Engineer: The target is a DUF4879 domain-containing protein from Paenibacillus macerans: MVWSGISLMSALAFFLLPSSASAAPTPPLTGVSIVGITPDGNGYKGSNSNLSGTECVIAVYCQGTIWAPPNYPVISQGGELVPTTEDRPNEYVTDSGGYVIGTVHYRAFDLSDVTTGILSASAQDYNTPHRTFTDFISIIVS

The starting design is a 63-residue minibinder: MKEIIVTITYNDMTQEEADKIGEAIAEKLKELGYIESVDDADYDFYKDEEGNKKLKVVYKLKD

The two are predicted to dock like this:
Amino acid sequence: MVWSGISLMSALAFFLLPSSASAAPTPPLTGVSIVGITPDGNGYKGSNSNLSGTECVIAVYCQGTIWAPPNYPVISQGGELVPTTEDRPNEYVTDSGGYVIGTVHYRAFDLSDVTTGILSASAQDYNTPHRTFTDFISIIVS
Amino acid sequence: MKEIIVTITYNDMTQEEADKIGEAIAEKLKELGYIESVDDADYDFYKDEEGNKKLKVVYKLKD
Repeated sequence: MVWSGISLMSALAFFLLPSSASAAPTPPLTGVSIVGITPDGNGYKGSNSNLSGTECVIAVYCQGTIWAPPNYPVISQGGELVPTTEDRPNEYVTDSGGYVIGTVHYRAFDLSDVTTGILSASAQDYNTPHRTFTDFISIIVS
Repeated sequence: MKEIIVTITYNDMTQEEADKIGEAIAEKLKELGYIESVDDADYDFYKDEEGNKKLKVVYKLKD
């Protein structure tokens, strides 16, 4: 059964590989952190609460896997949604074993959509019951 | 409009332990007839200005 044996081994490998990966639980969302904000849209590694210009980029780290839709942290001020767009592709954070433990999202927004005050960034856990995690930053718009 | 809001400071416990407290409150509110389902609650984990770990739960009461 040479031909059939090769097919059986290949089929078994396909089933085992995806099944083993799918058996591991999706990492829960355990935190949301604002890790940077810039006034010029260039992506900032730290935070800058004094904002000027026309566009800003907020960098939000989500530890774990977030629920979709949307598949990105939502920015709000005073309970009102701040419209955002993707500034650049997500950055994946890995542990020492190479497993993805979280994701940095870079969201661009118009400074005309916000005022001096507090911004919030929120995301929901991918796993049921989709708990919400929020972080805050104080901004000054000049 | 009709809500019960509970805020738990959980510096000395895990997120899972805080979540279980929120769930226990939901179960009791359902038992007493205030909510239809334990899922009629919004959970939000955050840190306050002083770095305290907080869980805010908003229970949506039925009419």

Where do they meet?

Analyst: Every structure and binding outcome here is computed, and none is measured. The binder's second strand lies alongside a target strand, with binder Y43 and F45 making backbone hydrogen bonds to target T132 and T134. Binder D44 and Y46 contact the face carrying target T132, T134 and F136. From the binder's first helix, Q15 reaches target T30 and F133, while D19 and E23 form salt bridges with R131 in a target loop.

Engineer: Could D19→L cost the binder some of its grip on the target?

Analyst: Yes, the predicted grip loosens sharply, and no reliable pose emerges. Leucine is close to aspartate in size but uncharged, so the likely cause is the lost salt bridge to target R131.

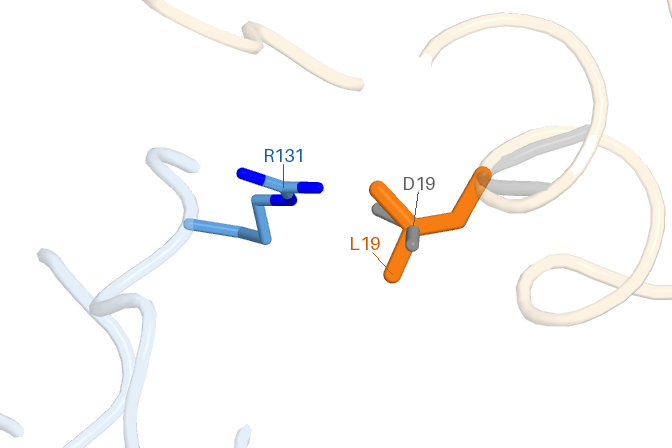
D19→L overlaid on the earlier pose near target R131, with the old side chain gray, the new one orange and target residues blue. In every panel, a dashed line is a polar contact in that particular model; the text follows the consensus of the predictions, so the two can differ.

Engineer: Is the Y43→H mutant a stronger binder than the running best?

Analyst: No, it is predicted to be weaker. Histidine keeps the backbone bond to target T132 and the packing against R131, and even adds a hydrogen bond to that arginine. Perhaps its smaller, more polar ring makes a poorer surface for arginine to lie against.

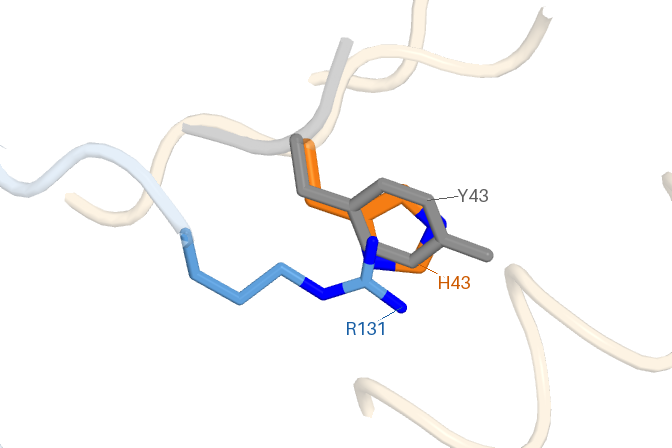
Y43→H beside target R131.

Engineer: Is Q15→T/Y43→L expected to be affinity-enhancing or affinity-reducing?

Analyst: Expected to be strongly reducing, with no dependable placement on the target. Threonine may be too short to reach target T30 and F133 as glutamine does, and leucine offers R131 no aromatic face. Either change could be responsible.

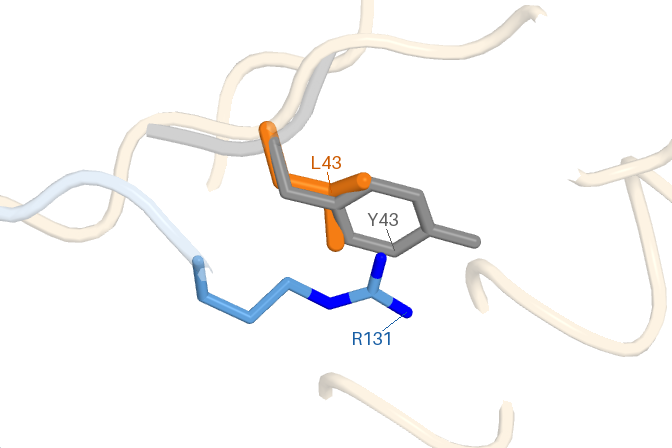
Y43→L near target R131, overlaid on the earlier pose.

Engineer: Does the D19→F/D44→L mutant hold on to the target more tightly?

Analyst: Seemingly not; its predicted grip loosens and its pose is uncertain. The new hydrophobic side chains can make neither D19's salt bridge to target R131 nor D44's hydrogen bond to target T134. The contacts don't explain why this drop is milder than with D19→L alone.

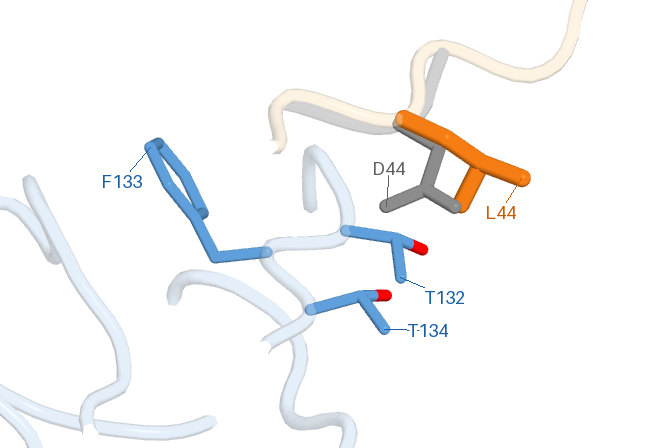
D44→L near target T132, F133 and T134, overlaid on the earlier pose.

Engineer: Suppose someone swapped in F45→N. Would that be an upgrade for binding?

Analyst: No, a large predicted downgrade, without a convincing pose. Binder F45 rests against target R131 and F133 while its backbone bonds to T132 and T134. Small, polar asparagine probably cannot replace the ring that supports this pairing.

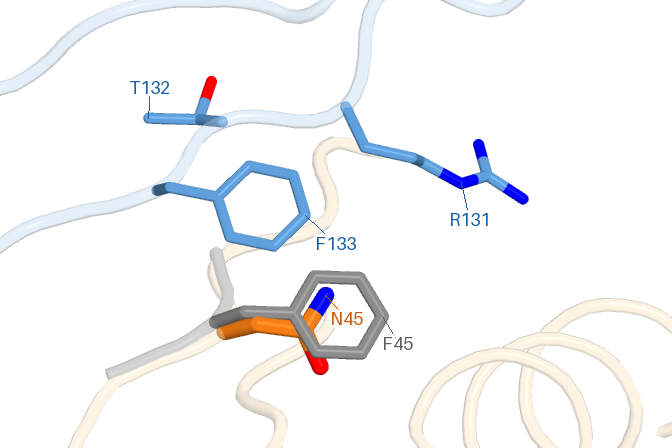
F45→N near target R131, T132 and F133, overlaid on the earlier pose.

Engineer: Could E23→Q/Y46→Q cost the binder some of its grip?

Analyst: No, the predicted grip tightens, and this becomes the running best. Binder Q23 gives up the salt bridge and only grazes target R131, while Q46 keeps contact with target F136 but leaves T134. Further along, binder K47 gains hydrogen bonds to target S33 and the T134 backbone, and binder E49 gains one to target S138. That longer interface may outweigh the losses, though neither change can be credited alone.

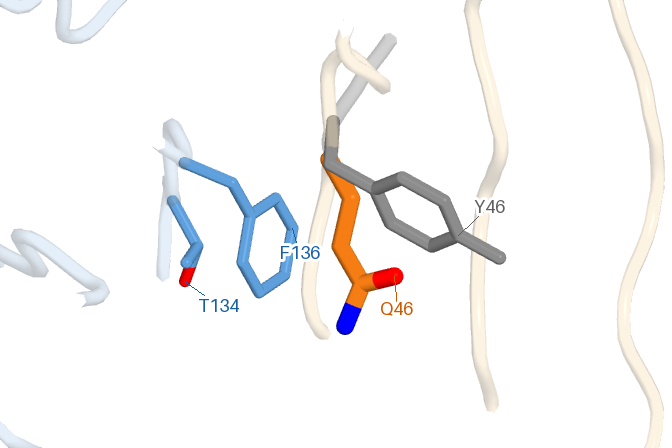
Y46→Q beside target T134 and F136.

Engineer: Is the F45→L mutant a stronger binder than that one?

Analyst: No, it is predicted to be far weaker, and it finds no trustworthy pose. Leucine preserves the hydrophobic character, so that alone seems insufficient. Packing against target R131 and F133 probably needs the size and flatness of phenylalanine.

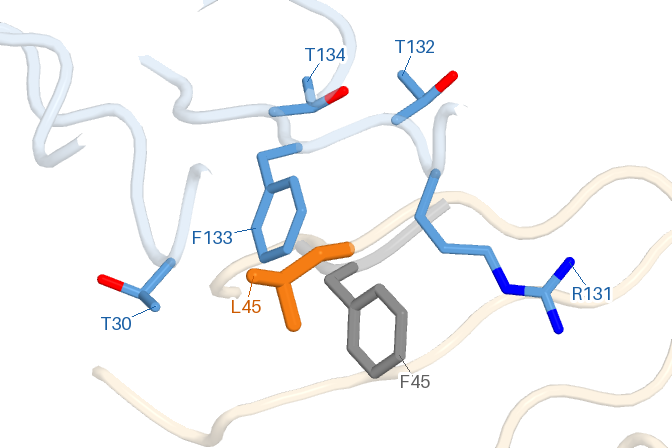
F45→L near target T30 and R131 through T134, overlaid on the earlier pose.

Engineer: Is A18→V/Y43→F expected to enhance affinity or reduce it?

Analyst: Expected to enhance it, so both changes carry forward. Binder F43 lacks tyrosine's hydroxyl but keeps its packing on target R131 and its backbone bond to T132. Position 18, in the binder's helix, has no lasting target contact before or after, and binder Q15 stops packing against target T30. These contacts don't explain the gain or show which change supplies it.

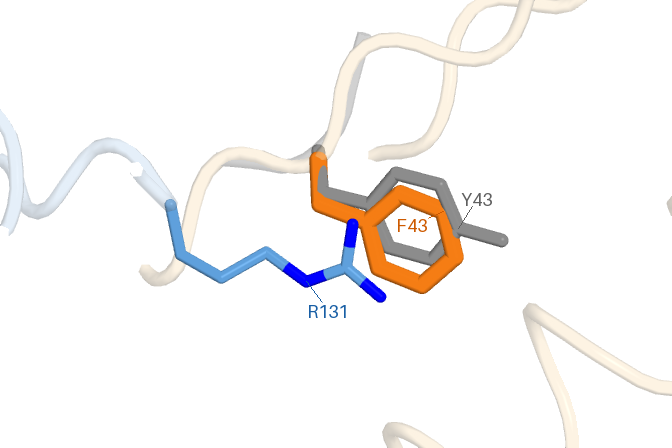
Y43→F beside target R131.

Engineer: Does the Q15→L mutant hold on more tightly?

Analyst: Seemingly yes, in the prediction, and it becomes the running best. Glutamine hydrogen-bonds to the backbone of target T30 and rests on F133. Leucine forfeits that bond but packs against both residues. A threonine methyl and a phenyl ring make a largely nonpolar patch, which plausibly suits leucine better.

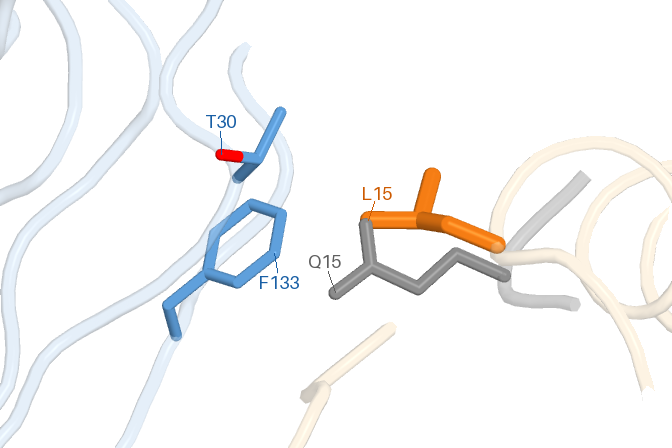
Q15→L beside target T30 and F133.

Engineer: Suppose someone swapped in L15→V/F45→E. Would that be an upgrade?

Analyst: No, a large predicted downgrade. The binder adopts a different pose, where neither new residue keeps a stable target contact. Valine shortens the reach toward target T30 and F133, and glutamate replaces the ring beside R131 and F133 with a charge. Removing both hydrophobic partners of F133 may be what dislodges it.

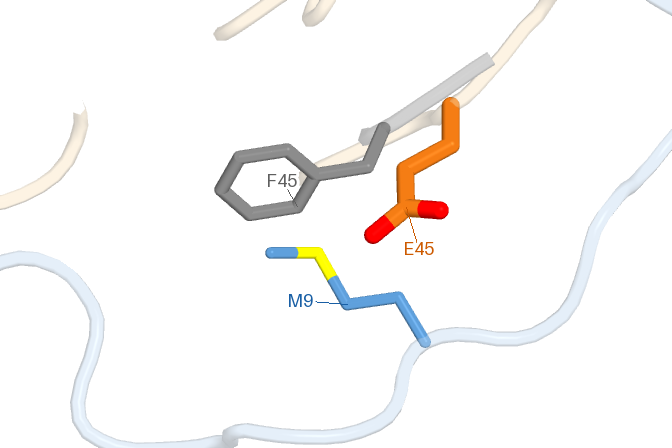
F45→E with target M9, the old binder overlaid on the new pose.

Engineer: Could E36→D/D44→E cost the binder some grip?

Analyst: Yes, the predicted grip loosens greatly, leaving the pose unresolved. Both changes preserve charge. Binder E36 sits in a loop without regular target contact, whereas D44 touches target T132 and hydrogen-bonds to T134. An extra methylene might spoil that fit, but an effect on the binder's loop cannot be excluded.

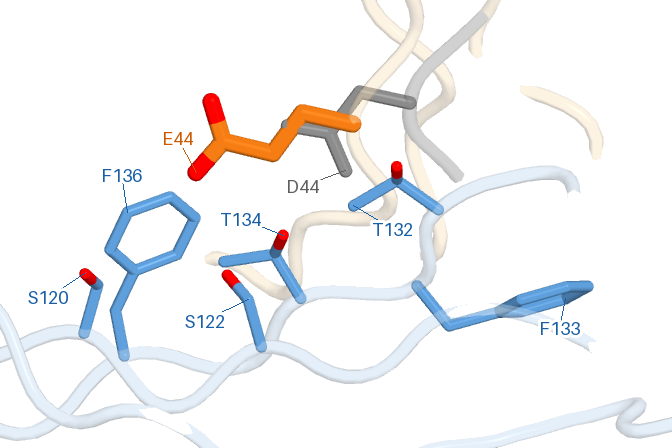
D44→E near target S120, S122, T132, T134 and F136, overlaid on the earlier pose.

Engineer: Is the D44→Q/Q46→L mutant a stronger binder than the running best?

Analyst: No, it is predicted to be much weaker. Binder Q44 retains the hydrogen bond to target T134 and packs on T132 and T134, while L46 touches T134 as well as F136. However, binder K47 loses its backbone bond to T134. The added side-chain contact may come at the expense of strand pairing.

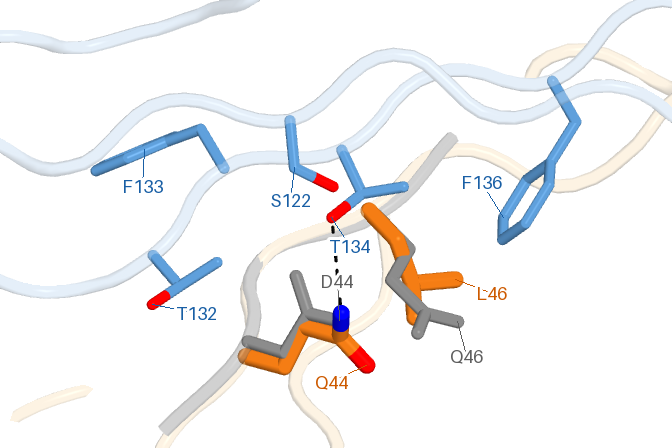
D44→Q/Q46→L beside target S122, T132, T134 and F136.

Engineer: Is D44→M/K47→Q expected to be affinity-enhancing or affinity-reducing?

Analyst: Expected to be strongly reducing. Methionine lies against target T132 and T134 but loses aspartate's hydrogen bond to T134. Binder Q47 keeps the backbone pairing yet lacks lysine's bond to target S33. Either polar loss could matter.

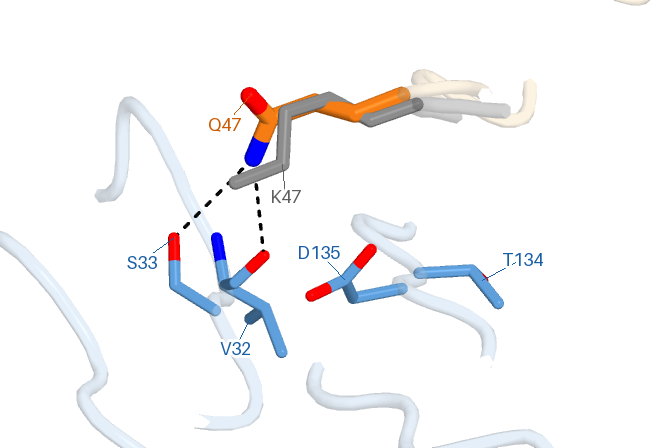
K47→Q beside target V32, S33, T134 and D135.

Engineer: Does the L15→E/E49→K mutant hold on to the target more tightly?

Analyst: Seemingly not; its predicted grip loosens greatly. Glutamate brings a charge to the nonpolar patch and scarcely meets target T30 and F133. In the binder's loop, E49 hydrogen-bonds to target S138, including its backbone, whereas lysine cannot accept such bonds and only brushes it. Both ends of the interface lose contact, so the blame cannot be divided.

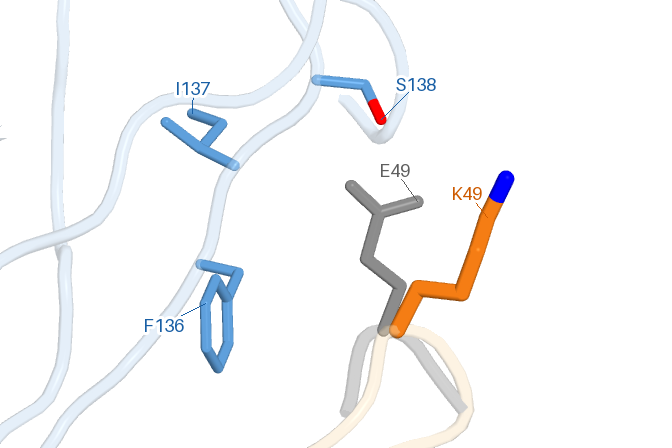
E49→K beside target F136, I137 and S138.

Engineer: Suppose someone swapped in L15→Q/F45→Y. Would binding benefit?

Analyst: No, it is a large predicted downgrade, with no reliable pose. Glutamine gives up leucine's nonpolar fit on target T30 and F133, but earlier designs dock with it. That casts suspicion on tyrosine, whose hydroxyl may be hard to accommodate near target R131 and F133, although it is not tried alone.

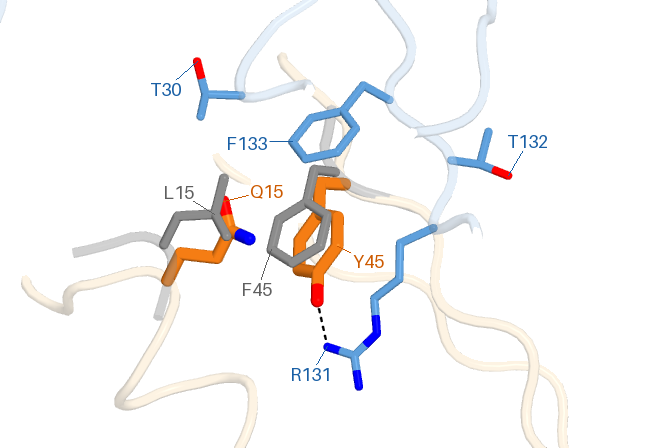
L15→Q/F45→Y near target T30, R131, T132 and F133.

Engineer: Could K47→Y cost the binder some of its grip?

Analyst: Yes, the predicted grip loosens. Tyrosine keeps the backbone bond to target T134 and packs against D135, but the hydrogen bond to S33 disappears, as it does with glutamine. Lysine's long reach and charged tip seem to suit this polar spot better.

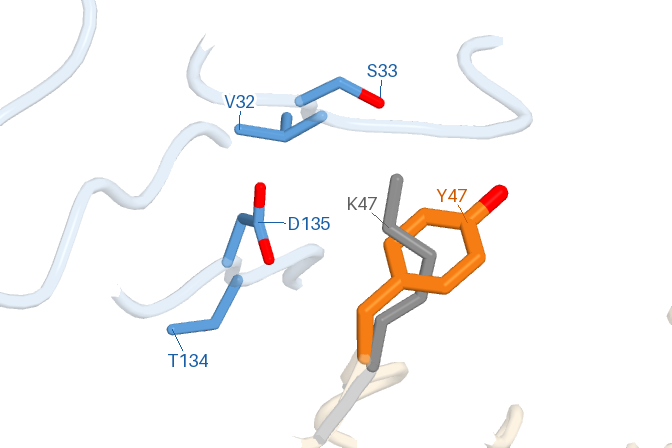
K47→Y beside target V32, S33, T134 and D135.

Engineer: Is the F43→W mutant a stronger binder than the running best?

Analyst: No, it is predicted to be weaker. Tryptophan still lies against target R131, but the backbone bond to T132 is gone. The larger ring may nudge this end of the binder's strand out of alignment.

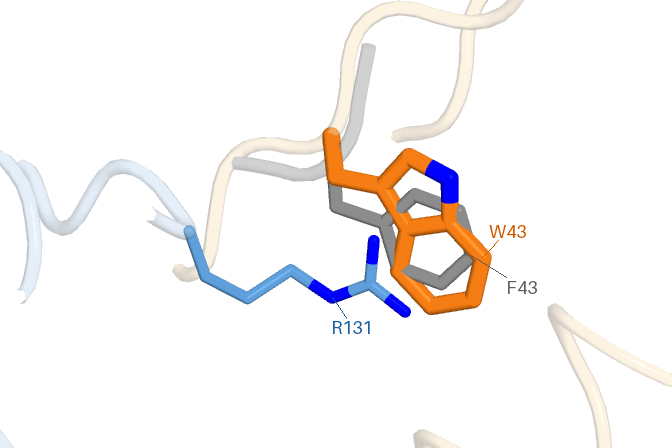
F43→W beside target R131.

Engineer: Is F43→T/D44→S expected to enhance affinity or reduce it?

Analyst: Expected to reduce it sharply, with no credible docking. Threonine generally suits strands, but offers target R131 no ring, and serine may be too short to reproduce aspartate's bond to target T134. Their separate effects are unknown.

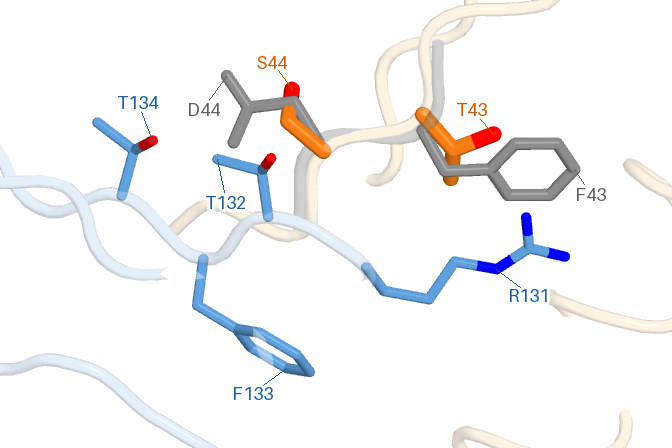
F43→T/D44→S near target R131 through T134, overlaid on the earlier pose.

Engineer: Does the L15→W/F43→L mutant hold on more tightly?

Analyst: Seemingly not; its predicted grip is far looser and its placement uncertain. Tryptophan may be too bulky for leucine's place against target T30 and F133, while leucine at binder position 43 removes the aromatic face beside R131. Either could unsettle the interface.

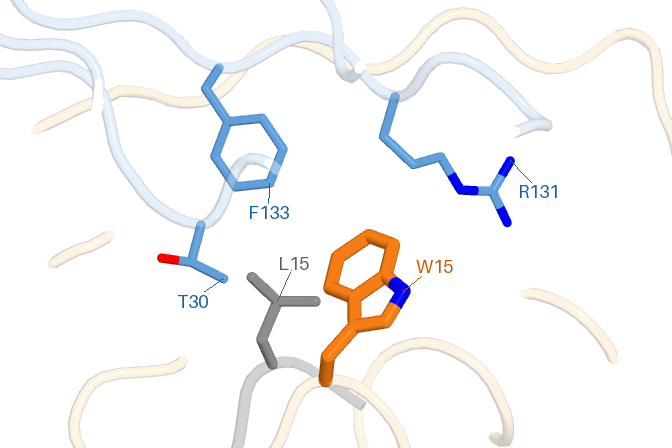
L15→W near target T30, R131 and F133, overlaid on the earlier pose.

Engineer: Which design comes out best overall?

Analyst: The one carrying Q15→L/A18→V/E23→Q/Y43→F/Y46→Q, which has a confidently modelled interface and is predicted to bind far better than the start. Its sequence is: MKEIIVTITYNDMTLEEVDKIGQAIAEKLKELGYIESVDDADFDFQKDEEGNKKLKVVYKLKD

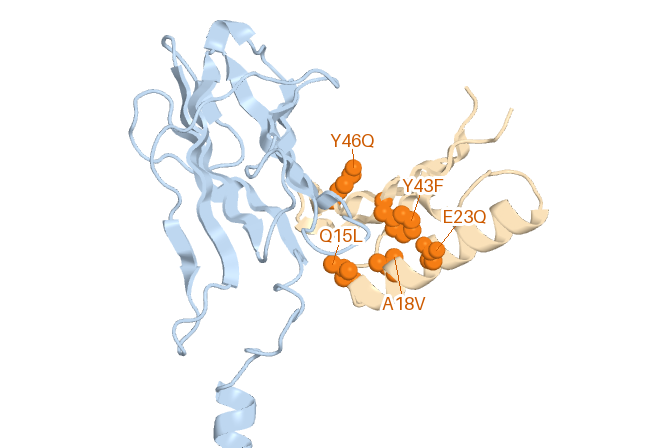
The final complex, with the target pale blue, the binder pale orange and side chains that differ from the start as orange spheres.

Engineer: So what does this target want from a binder?

Analyst: The predictions favor a strand paired with target T132 and T134 through the backbone of binder positions 43, 45 and 47. Around target R131 and F133, they favor phenylalanine at binder 45, a six-membered aromatic ring at 43 and aspartate at 19 for the salt bridge. The second salt bridge, from binder 23, appears dispensable. Leucine at binder 15 suits the patch formed by target T30 and F133.

The remaining favored side chains are polar: binder D44 bonding to target T134, Q46 resting on F136, K47 reaching S33 and E49 bonding to S138. Of these, only K47 is changed in isolation, so the others are less certain.

The predictions argue against replacing F45, even with leucine, making position 19 hydrophobic, or putting histidine or tryptophan at 43. They also discourage extra side-chain packing that costs a backbone hydrogen bond, since every mutant making that trade is predicted to bind less well.